# Substitutions in an antibody Fv directed at mitochondrial glutaredoxin-related protein 5

The target is glutaredoxin-related protein 5, mitochondrial, from Aphidomorpha: MTSLLRQMCNINKTTRISSLNIYKQFLCTKSDDPIQSHIGKLVKGNKIVVFMKGNPQAPRCGFSNAVVDILNIHKAKFEAHDVLVDENLRNGIKEFSNWPTIPQVFVDGEFIGGCDILLQLHRSGELDKILEKNNQEKPVA

The starting Fv, numbered sequentially along each chain, is: VH: QVQLVESGGGLVKPGGSLRLSCAASGFTDDFYTDTWIRQAPGQGLEWVSYISLFGNKRYYADSVKGRFTISRDNAKNSLFLQMNSLRVEDTAVYYCARFDLFDGTMVWGQGTTVTVSS VL: DIQMTQSPSSLSASVGDRVTITCRASQSIDEYLNWYQQKPGKAPKLLIYAADKLQSGVPSRFSGSGSGTDFTLTISSLQPEDFATYYCQQADFWDQLTFGQGTRLEIK

Predicted structure:
């Protein structure tokens, strides 16, 4: 059991698209830590959630800036969390997603990727499909 | 085969202006950020300015803020640095550098020399 | 503001020596530290990015380590062509891509 879960976690790091399904399984099993539970609520509280350095008006790193700019080009509404103001959040999000870098983008509670994956999806045109899937999900009145 | 070539350096009096250009060639994708870096004679490297992937965010070192302006013309694959109100301490070799956001590599130009003196 | 402090500012070593240069950031920059080599009259050359990732074409005797605030560049067996000045640069906060002051490496 434990060895297979670690192997599936390593698959997440080598196969970007397939990591979404494996990541969901780890989210369900890792909710005991208060910071992990808090992050779980954050990623489920909005359709698109971004953990970044700085804020969308003043990104502090170029990778965070690139993610914000790509999302804005696609006219996506998103909630942003600045990890620089909360060290528990900064460390916790890396564990939560099993992804070592910032920024991190979540869509419908699922980890989509960081800067490099969003750039790839933007370049290939696949990001619009992910955003159209989200745009079809209307807000509950 | 990728290449950055700076131009526009020269001798200028204090208070004067210069416009540096950086021509990019051989680059095959469009996920770059660009910077200017300078090196005064016998000194270390000093970051000067940065322009973001889509050109909508621009940052400057405190030493040049308000005097220097970075810009980019993506259609011409060119980066610029407008330098106004030049001071003797702006004397340096100026390099442009391009960072590939996708693979993390960085390419530097050969540099152009700016000399600010009476 | 992110300040980068390199140590030592200069050092002399013999061919075959193991050389270590350190870089300290005034606050955490995660793994986003670059190492450059510069020879006289030439533009800087990227050696290491993201603290420990070797740039293509760079000899394997170069290695980097560290995260957070403390970083190290190591040359495992110094060669004559390694005479140069070495710079670290923080690449986490792109609104101030500051460099360390440099380390001049002299070959005895």
């Amino acid at each position: 059991m434990t060895s297979l879960l670690r192997q599936m976690c390593n698959i997440n790091k080598t196969t970007r698209i397939s990591s979404l399904n494996i990541y969901k399984q780890f989210l369900c099993t890792k909710s005991d830590d208060p910071i992990q539970s808090h992050i779980g609520k954050l990623v489920k509280g909005n359709k698109i959630v971004v953990f970044m350095k700085g804020n969308p008006q003043a990104p502090r790193c170029g990778f965070s800036n690139a993610v914000v700019d790509i999302l804005n080009i696609h006219k996506a509404k998103f909630e942003a969390h600045d990890v620089l103001v909360d060290e528990n959040l900064r460390n916790g999000i890396k564990e939560f997603s099993n992804w070592p870098t910032i920024p991190q983008v979540f869509v419908d509670g699922e980890f989509i990727g960081g800067c490099d994956i969003l750039l790839q999806l933007h370049r290939s045109g696949e990001l619009d499909k992910i955003l159209e899937k989200n745009n079809q999900e209307k807000p509950v009145a | 085969q990728v290449q950055l070539v700076e131009s526009g350096g020269g001798l200028v009096k204090p208070g004067g202006s210069l416009r540096l250009s950086c021509a990019a060639s051989g680059f095959t994708d469009d996920f770059y950020t660009d910077t200017w870096i300078r090196q005064a004679p016998g000194q270390g490297l000093e970051w000067v300015s940065y322009i973001s992937l889509f050109g909508n965010k621009r940052y400057y070192a405190d030493s040049v803020k308000g005097r220097f302006t970075i810009s980019r013309d993506n259609a011409k694959n060119s980066l610029f640095l407008q330098m106004n109100s030049l001071r003797v301490e702006d004397t340096a070799v100026y390099y442009c550098a391009r960072f590939d956001l996708f693979d993390g590599t960085m390419v530097w130009g050969q540099g152009t020399t700016v000399t600010v003196s009476s | 503001d992110i300040q980068m402090t390199q140590s030592p500012s200069s050092l002399s070593a013999s061919v075959g020596d193991r050389v270590t240069i350190t870089c300290r950031a005034s606050q955490s920059i995660d793994e986003y530290l670059n190492w450059y080599q510069q020879k006289p009259g030439k533009a800087p050359k990227l050696l290491i990015y993201a603290a420990d990732k070797l740039q293509s074409g760079v000899p394997s005797r170069f290695s980097g380590s560290g995260s957070g605030t403390d970083f190290t560049l190591t040359i495992s067996s110094l060669q004559p062509e390694d005479f140069a000045t070495y710079y670290c640069q923080q690449a986490d906060f792109w609104d101030q891509l500051t460099f360390g002051q440099g380390t001049r490496l002299e070959i005895k």

All structures and outcomes reported here are computed predictions rather than measurements.

## 1. Heavy-chain F31→P

The predicted affinity of the heavy-chain F31→P variant decreases relative to the starting design, which remains the current lead. In CDR-H1, phenylalanine lies against target L119, H122 and R123, whereas proline only grazes L119. The compact ring probably cannot cover this helical surface, and it may also constrain the loop.

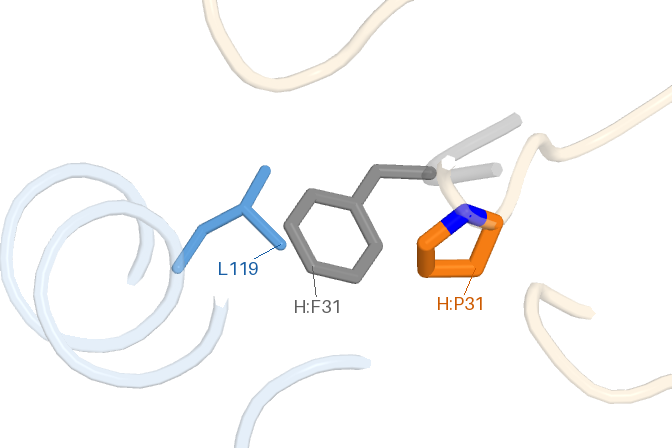
Heavy-chain F31→P near target L119, with the old binder superposed on the new pose, the old side chain gray, the new one orange and target residues blue. Each close-up shows one of several predicted models, with close polar atoms joined by dashes; the discussion ignores those that don't recur across predictions.

## 2. Light-chain S28→R and F93→G

The light-chain S28→R, F93→G variant is predicted to bind about as well as the current lead. In CDR-L1, R28 gains a salt bridge to target E87 and hydrogen bonds to R90 and N91, but brings positive charge near R90 and K94. In CDR-L3, glycine gives up packing on target R60 and L84, and neighbouring W94 loses its backbone bond to R60. Gains and losses may cancel, and neither substitution is retained.

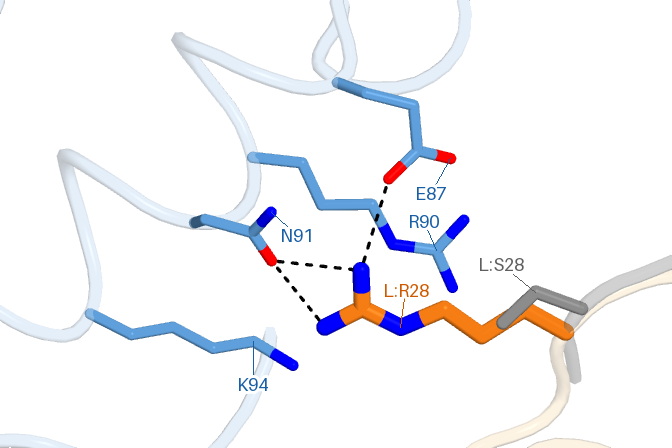
Light-chain S28→R with target E87, R90, N91 and K94.

## 3. Heavy-chain F31→M and light-chain F93→W

With heavy-chain F31→M and light-chain F93→W, modelled recognition of the target is far poorer than in the current lead. Methionine still meets target L119, H122 and R123, and tryptophan still meets R60 and L84. The contacts therefore do not explain the loss, which cannot be assigned to either substitution.

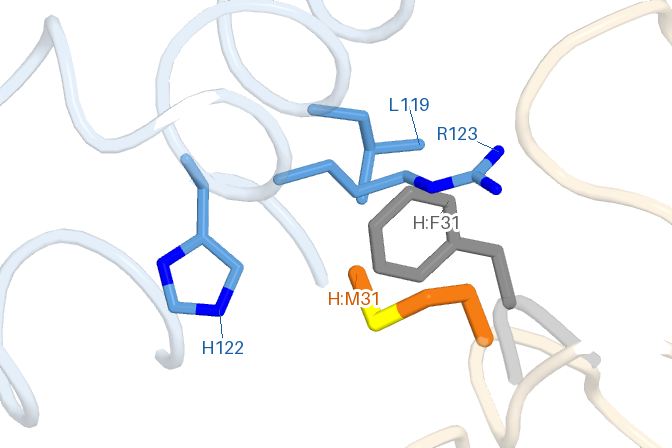
Heavy-chain F31→M with target L119, H122 and R123.

## 4. Light-chain D95→G

Predicted affinity is roughly maintained in the light-chain D95→G variant, which is not adopted. The CDR-L3 salt bridge to target R60 disappears, while light-chain W94 trades packing on target F63 for contacts with P59 and R60. The salt bridge thus appears dispensable, perhaps because the loop compensates.

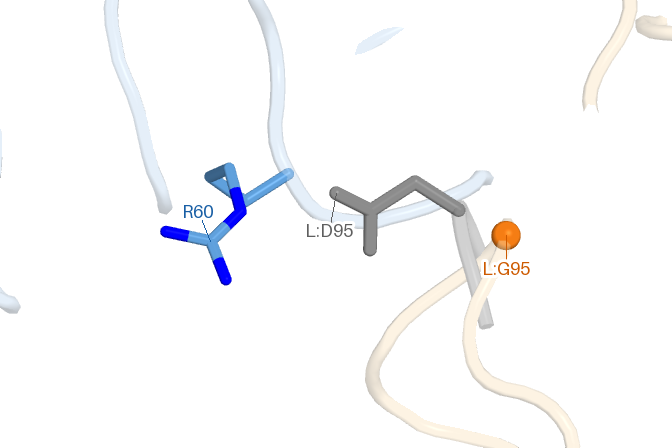
Light-chain D95→G beside target R60.

## 5. Heavy-chain F54→E and N56→D

The heavy-chain F54→E, N56→D variant is a worse predicted binder than the current lead. Originally, these CDR-H2 residues cover target D69, I70 and I73 and hydrogen-bond to D69. The substitutions remove the isoleucine packing and the hydrogen bond, and place carboxylates beside D69. Repulsion and lost hydrophobic contact probably both contribute.

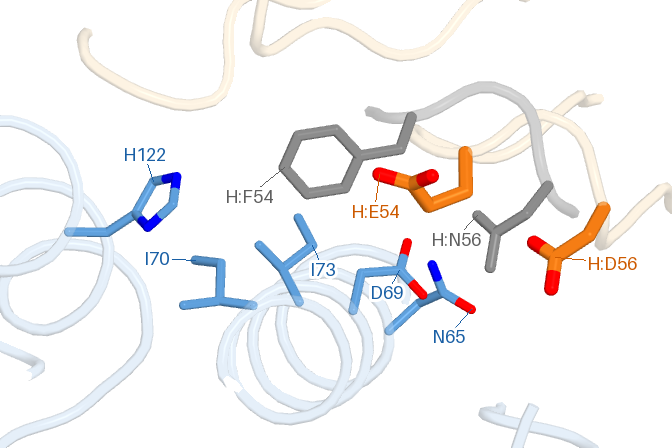
Heavy-chain F54→E and N56→D with target N65, D69, I70 and I73.

## 6. Heavy-chain Y50→R and light-chain D30→R

Combining heavy-chain Y50→R with light-chain D30→R makes predicted recognition far poorer than in the current lead. The variant cannot be placed reliably on the target, so its contacts are unknown. Previously, Y50 in CDR-H2 only brushes target G62, while D30 in CDR-L1 forms salt bridges with K53, R90 and K94. Charge reversal against this basic cluster is a plausible cause, although Y50→R may share responsibility.

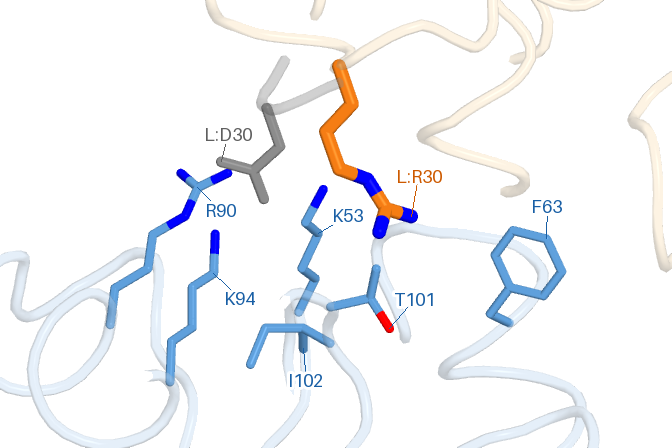
Light-chain D30→R with target K53, R90 and K94.

## 7. Light-chain D92→S

The light-chain D92→S variant essentially maintains its computed affinity, and the lead is unchanged. In CDR-L3, salt bridges to target K53 and R90 give way to a hydrogen bond with K53. A neutral polar group may suffice because light-chain D30 still supplies negative charge nearby.

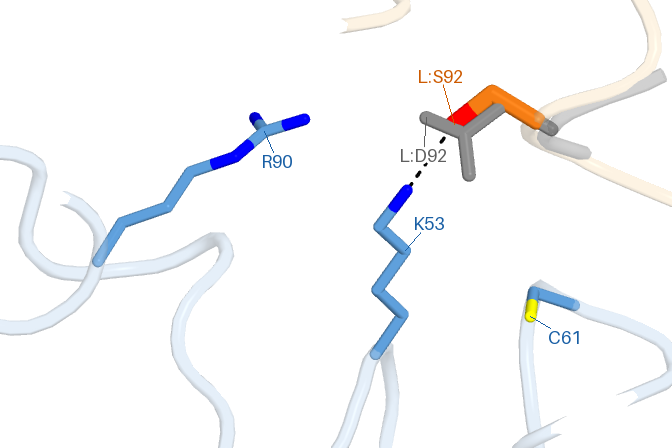
Light-chain D92→S with target K53, C61 and R90.

## 8. Heavy-chain D29→N

The heavy-chain D29→N variant is expected to be about as good a binder as the current lead and is not retained. Both residues make only glancing contact with target R123, so this CDR-H1 charge seems to matter little in the present pose.

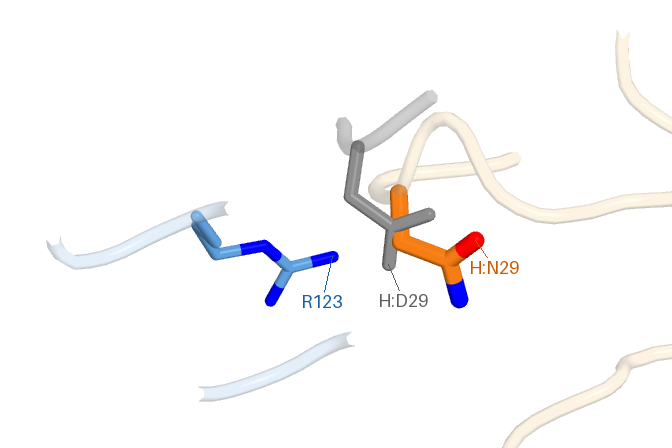
Heavy-chain D29→N near target R123.

## 9. Heavy-chain F99→S and light-chain S28→D

With heavy-chain F99→S and light-chain S28→D, predicted recognition about equals that of the current lead, which stands. Serine in CDR-H3 loses the aromatic packing on target F63, while D28 gains a salt bridge and a backbone hydrogen bond to target R90. The effects may offset each other, or both may be small.

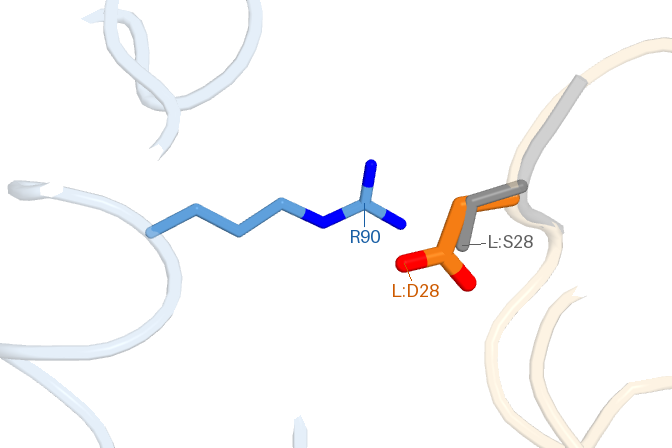
Light-chain S28→D beside target R90.

## 10. Heavy-chain S52→L and light-chain D95→V

Predicted affinity decreases in the heavy-chain S52→L, light-chain D95→V variant. Leucine in CDR-H2, like serine, scarcely reaches target N65, and valine loses the R60 salt bridge without finding a lasting contact. Light-chain D92 also loses its salt bridge to target R90, and light-chain W94 its backbone bond to R60. Since glycine at 95 is tolerated, removing that charge alone is an unlikely explanation.

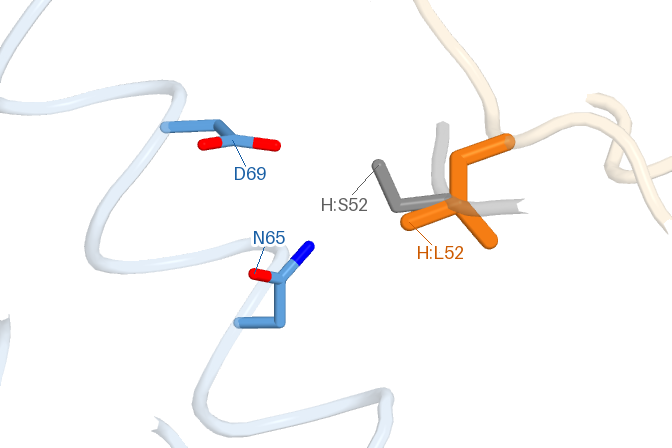
Heavy-chain S52→L with target N65 and D69.

## 11. Light-chain S28→V

The light-chain S28→V variant is predicted to bind much like the current lead and is not adopted. Valine, like serine, only skims target R90, consistent with a permissive position at the edge of the interface.

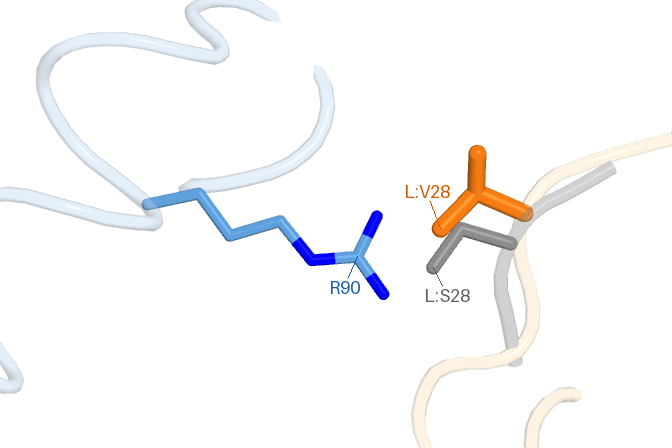
Light-chain S28→V near target R90.

## 12. Light-chain D95→I

In the light-chain D95→I variant, predicted recognition improves, and this design becomes the current lead. In place of the salt bridge, isoleucine packs along target P59, R60 and C61 and makes a main-chain hydrogen bond with R60. The pose shifts: light-chain D30 leaves target K53 and approaches acidic E87, and light-chain Y32 leaves F63. The closer fit to the loop apparently outweighs these costs. Neither glycine nor valine achieves that fit, suggesting that reach matters, although valine appears only alongside another substitution.

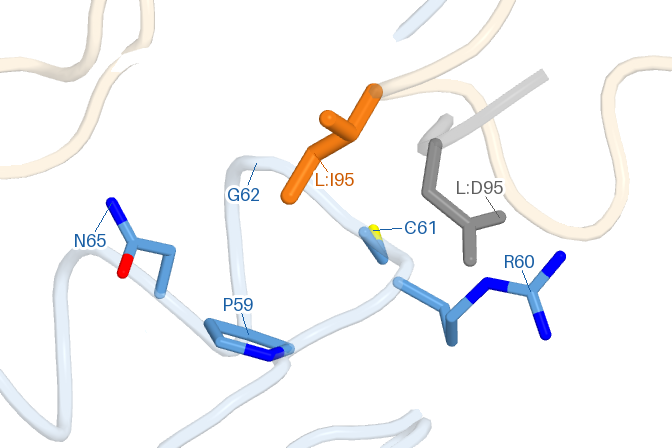
Light-chain D95→I with target P59, R60 and C61, the old binder superposed on the new pose.

## 13. Heavy-chain F99→Y

Computed affinity is about maintained in the heavy-chain F99→Y variant, and the lead is unchanged. Tyrosine has no persistent target contact where phenylalanine meets F63. Together with the serine variant, this suggests that packing from position 99 contributes little.

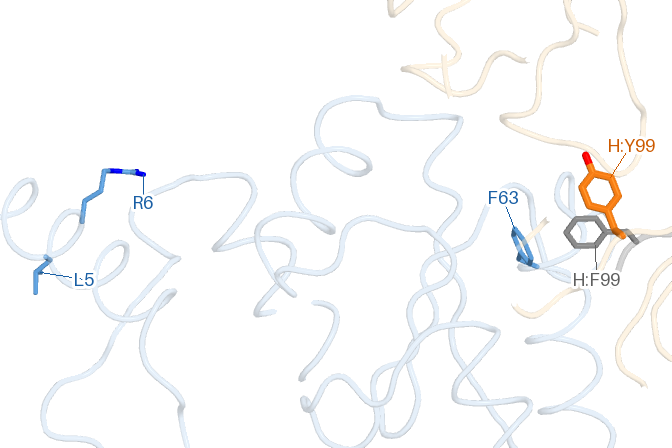
Heavy-chain F99→Y with target L5, R6 and F63.

## 14. Heavy-chain L53→Y

The heavy-chain L53→Y variant is a worse predicted binder than the current lead. The CDR-H2 leucine lightly touches target A66 and L119, whereas tyrosine settles on neither. A new salt bridge from heavy-chain D30 to target R123 does not compensate. The larger ring may fit poorly, but such slight contacts leave the cause uncertain.

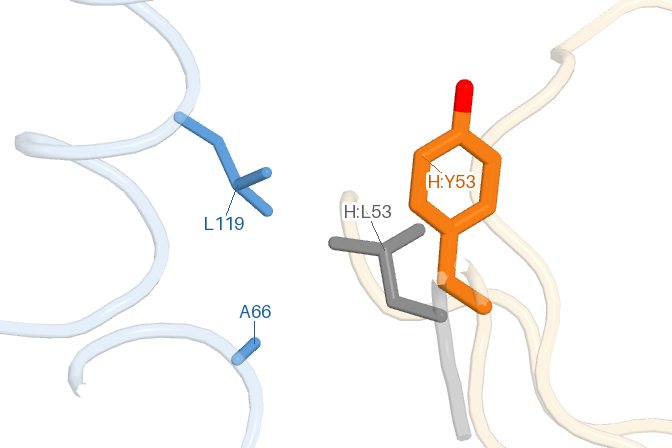
Heavy-chain L53→Y with target A66 and L119.

## 15. Light-chain W94→S

In the light-chain W94→S variant, modelled recognition is comparable to that of the current lead, which is kept. Serine loses packing on target G62 and F63, but preserves the backbone bond to R60 and contact with C61, and hydrogen-bonds to the G62 backbone. Heavy-chain D30 also pairs with target R123. The main chain at 94 may therefore matter more than the indole.

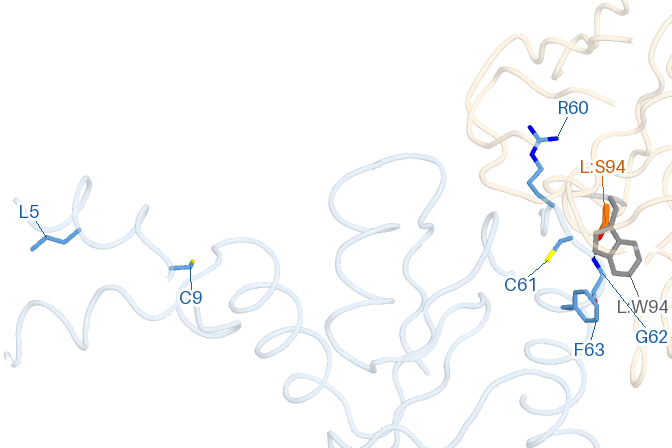
Light-chain W94→S with target R60, C61, G62 and F63.

## 16. Heavy-chain F102→L and light-chain F93→S

Predicted affinity increases in the heavy-chain F102→L, light-chain F93→S variant, which becomes the current lead. In CDR-H3, phenylalanine rests on target L119, Q120 and R123, whereas leucine rests on D116 and L119. Serine keeps contact with target R60 but releases L84. Smaller side chains may let the loops seat more comfortably, though neither substitution can be credited alone.

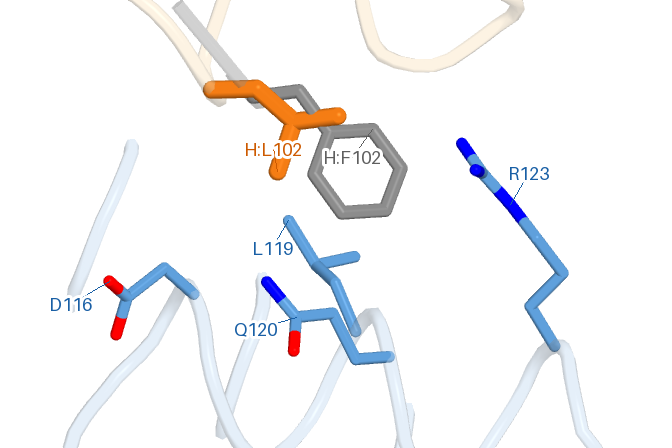
Heavy-chain F102→L with target D116, L119, Q120 and R123.

## 17. Heavy-chain S52→L and light-chain Y32→W

The heavy-chain S52→L, light-chain Y32→W variant is predicted to be a far worse binder than the current lead. Leucine now presses on target N65, and the CDR-L1 tryptophan meets T101, replacing tyrosine's faint contacts with K53, R90, K94 and P100. Despite some gains elsewhere, heavy-chain N56 loses its hydrogen bond to target D69, and light-chain W94 leaves F63. Added bulk may displace these neighbours. Both designs containing S52→L fare worse, which implicates it without isolating it.

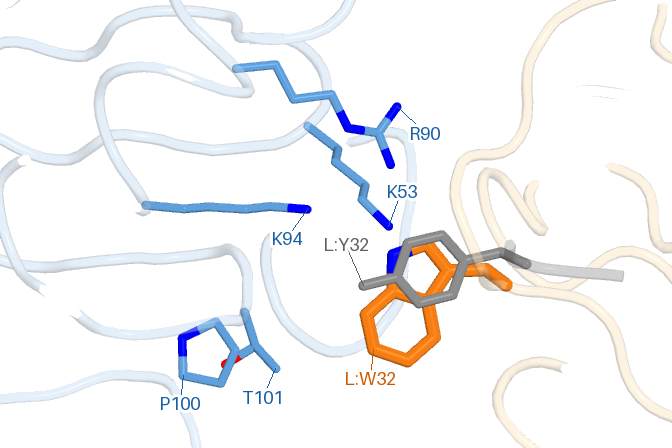
Light-chain Y32→W with target K53, R90, K94, P100 and T101.

## What the predictions favor

The best design overall is design 16, which carries heavy-chain F102→L and light-chain F93→S and D95→I. It is predicted to bind far better than the starting Fv, with a confidently modelled interface.

Its sequence is: VH: QVQLVESGGGLVKPGGSLRLSCAASGFTDDFYTDTWIRQAPGQGLEWVSYISLFGNKRYYADSVKGRFTISRDNAKNSLFLQMNSLRVEDTAVYYCARFDLLDGTMVWGQGTTVTVSS VL: DIQMTQSPSSLSASVGDRVTITCRASQSIDEYLNWYQQKPGKAPKLLIYAADKLQSGVPSRFSGSGSGTDFTLTISSLQPEDFATYYCQQADSWIQLTFGQGTRLEIK

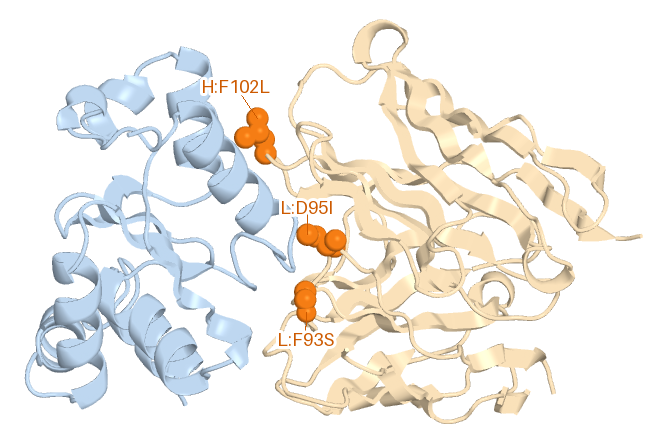
The final complex, with the target pale blue, the binder pale orange and side chains that differ from the start shown as orange spheres.

The predictions favor close packing on the target's P59–C61 loop, with isoleucine at light-chain 95 and backbone hydrogen bonds from positions 94 and 95 to target R60. Hydrophobic residues cover the adjoining helices: heavy-chain F31 on target L119 and R123, F54 on I70 and I73, L101 on G62 and F63, and L102 on D116 and L119. The support for heavy-chain L102 is shared with light-chain S93.

Charge is best matched locally, with acidic light-chain D30 facing target R90 and K94, an acidic or polar light-chain 92 facing K53, and heavy-chain N56 and K57 facing D69. Light-chain 28, heavy-chain 29 and 99, and the side chain of light-chain 94 appear tolerant.

The predictions disfavor proline at heavy-chain 31 and tyrosine at heavy-chain 53. On the less direct evidence of paired substitutions, they also argue against acids beside target D69, arginine at light-chain 30 or heavy-chain 50, methionine at heavy-chain 31, and extra bulk at heavy-chain 52 or light-chain 32 and 93.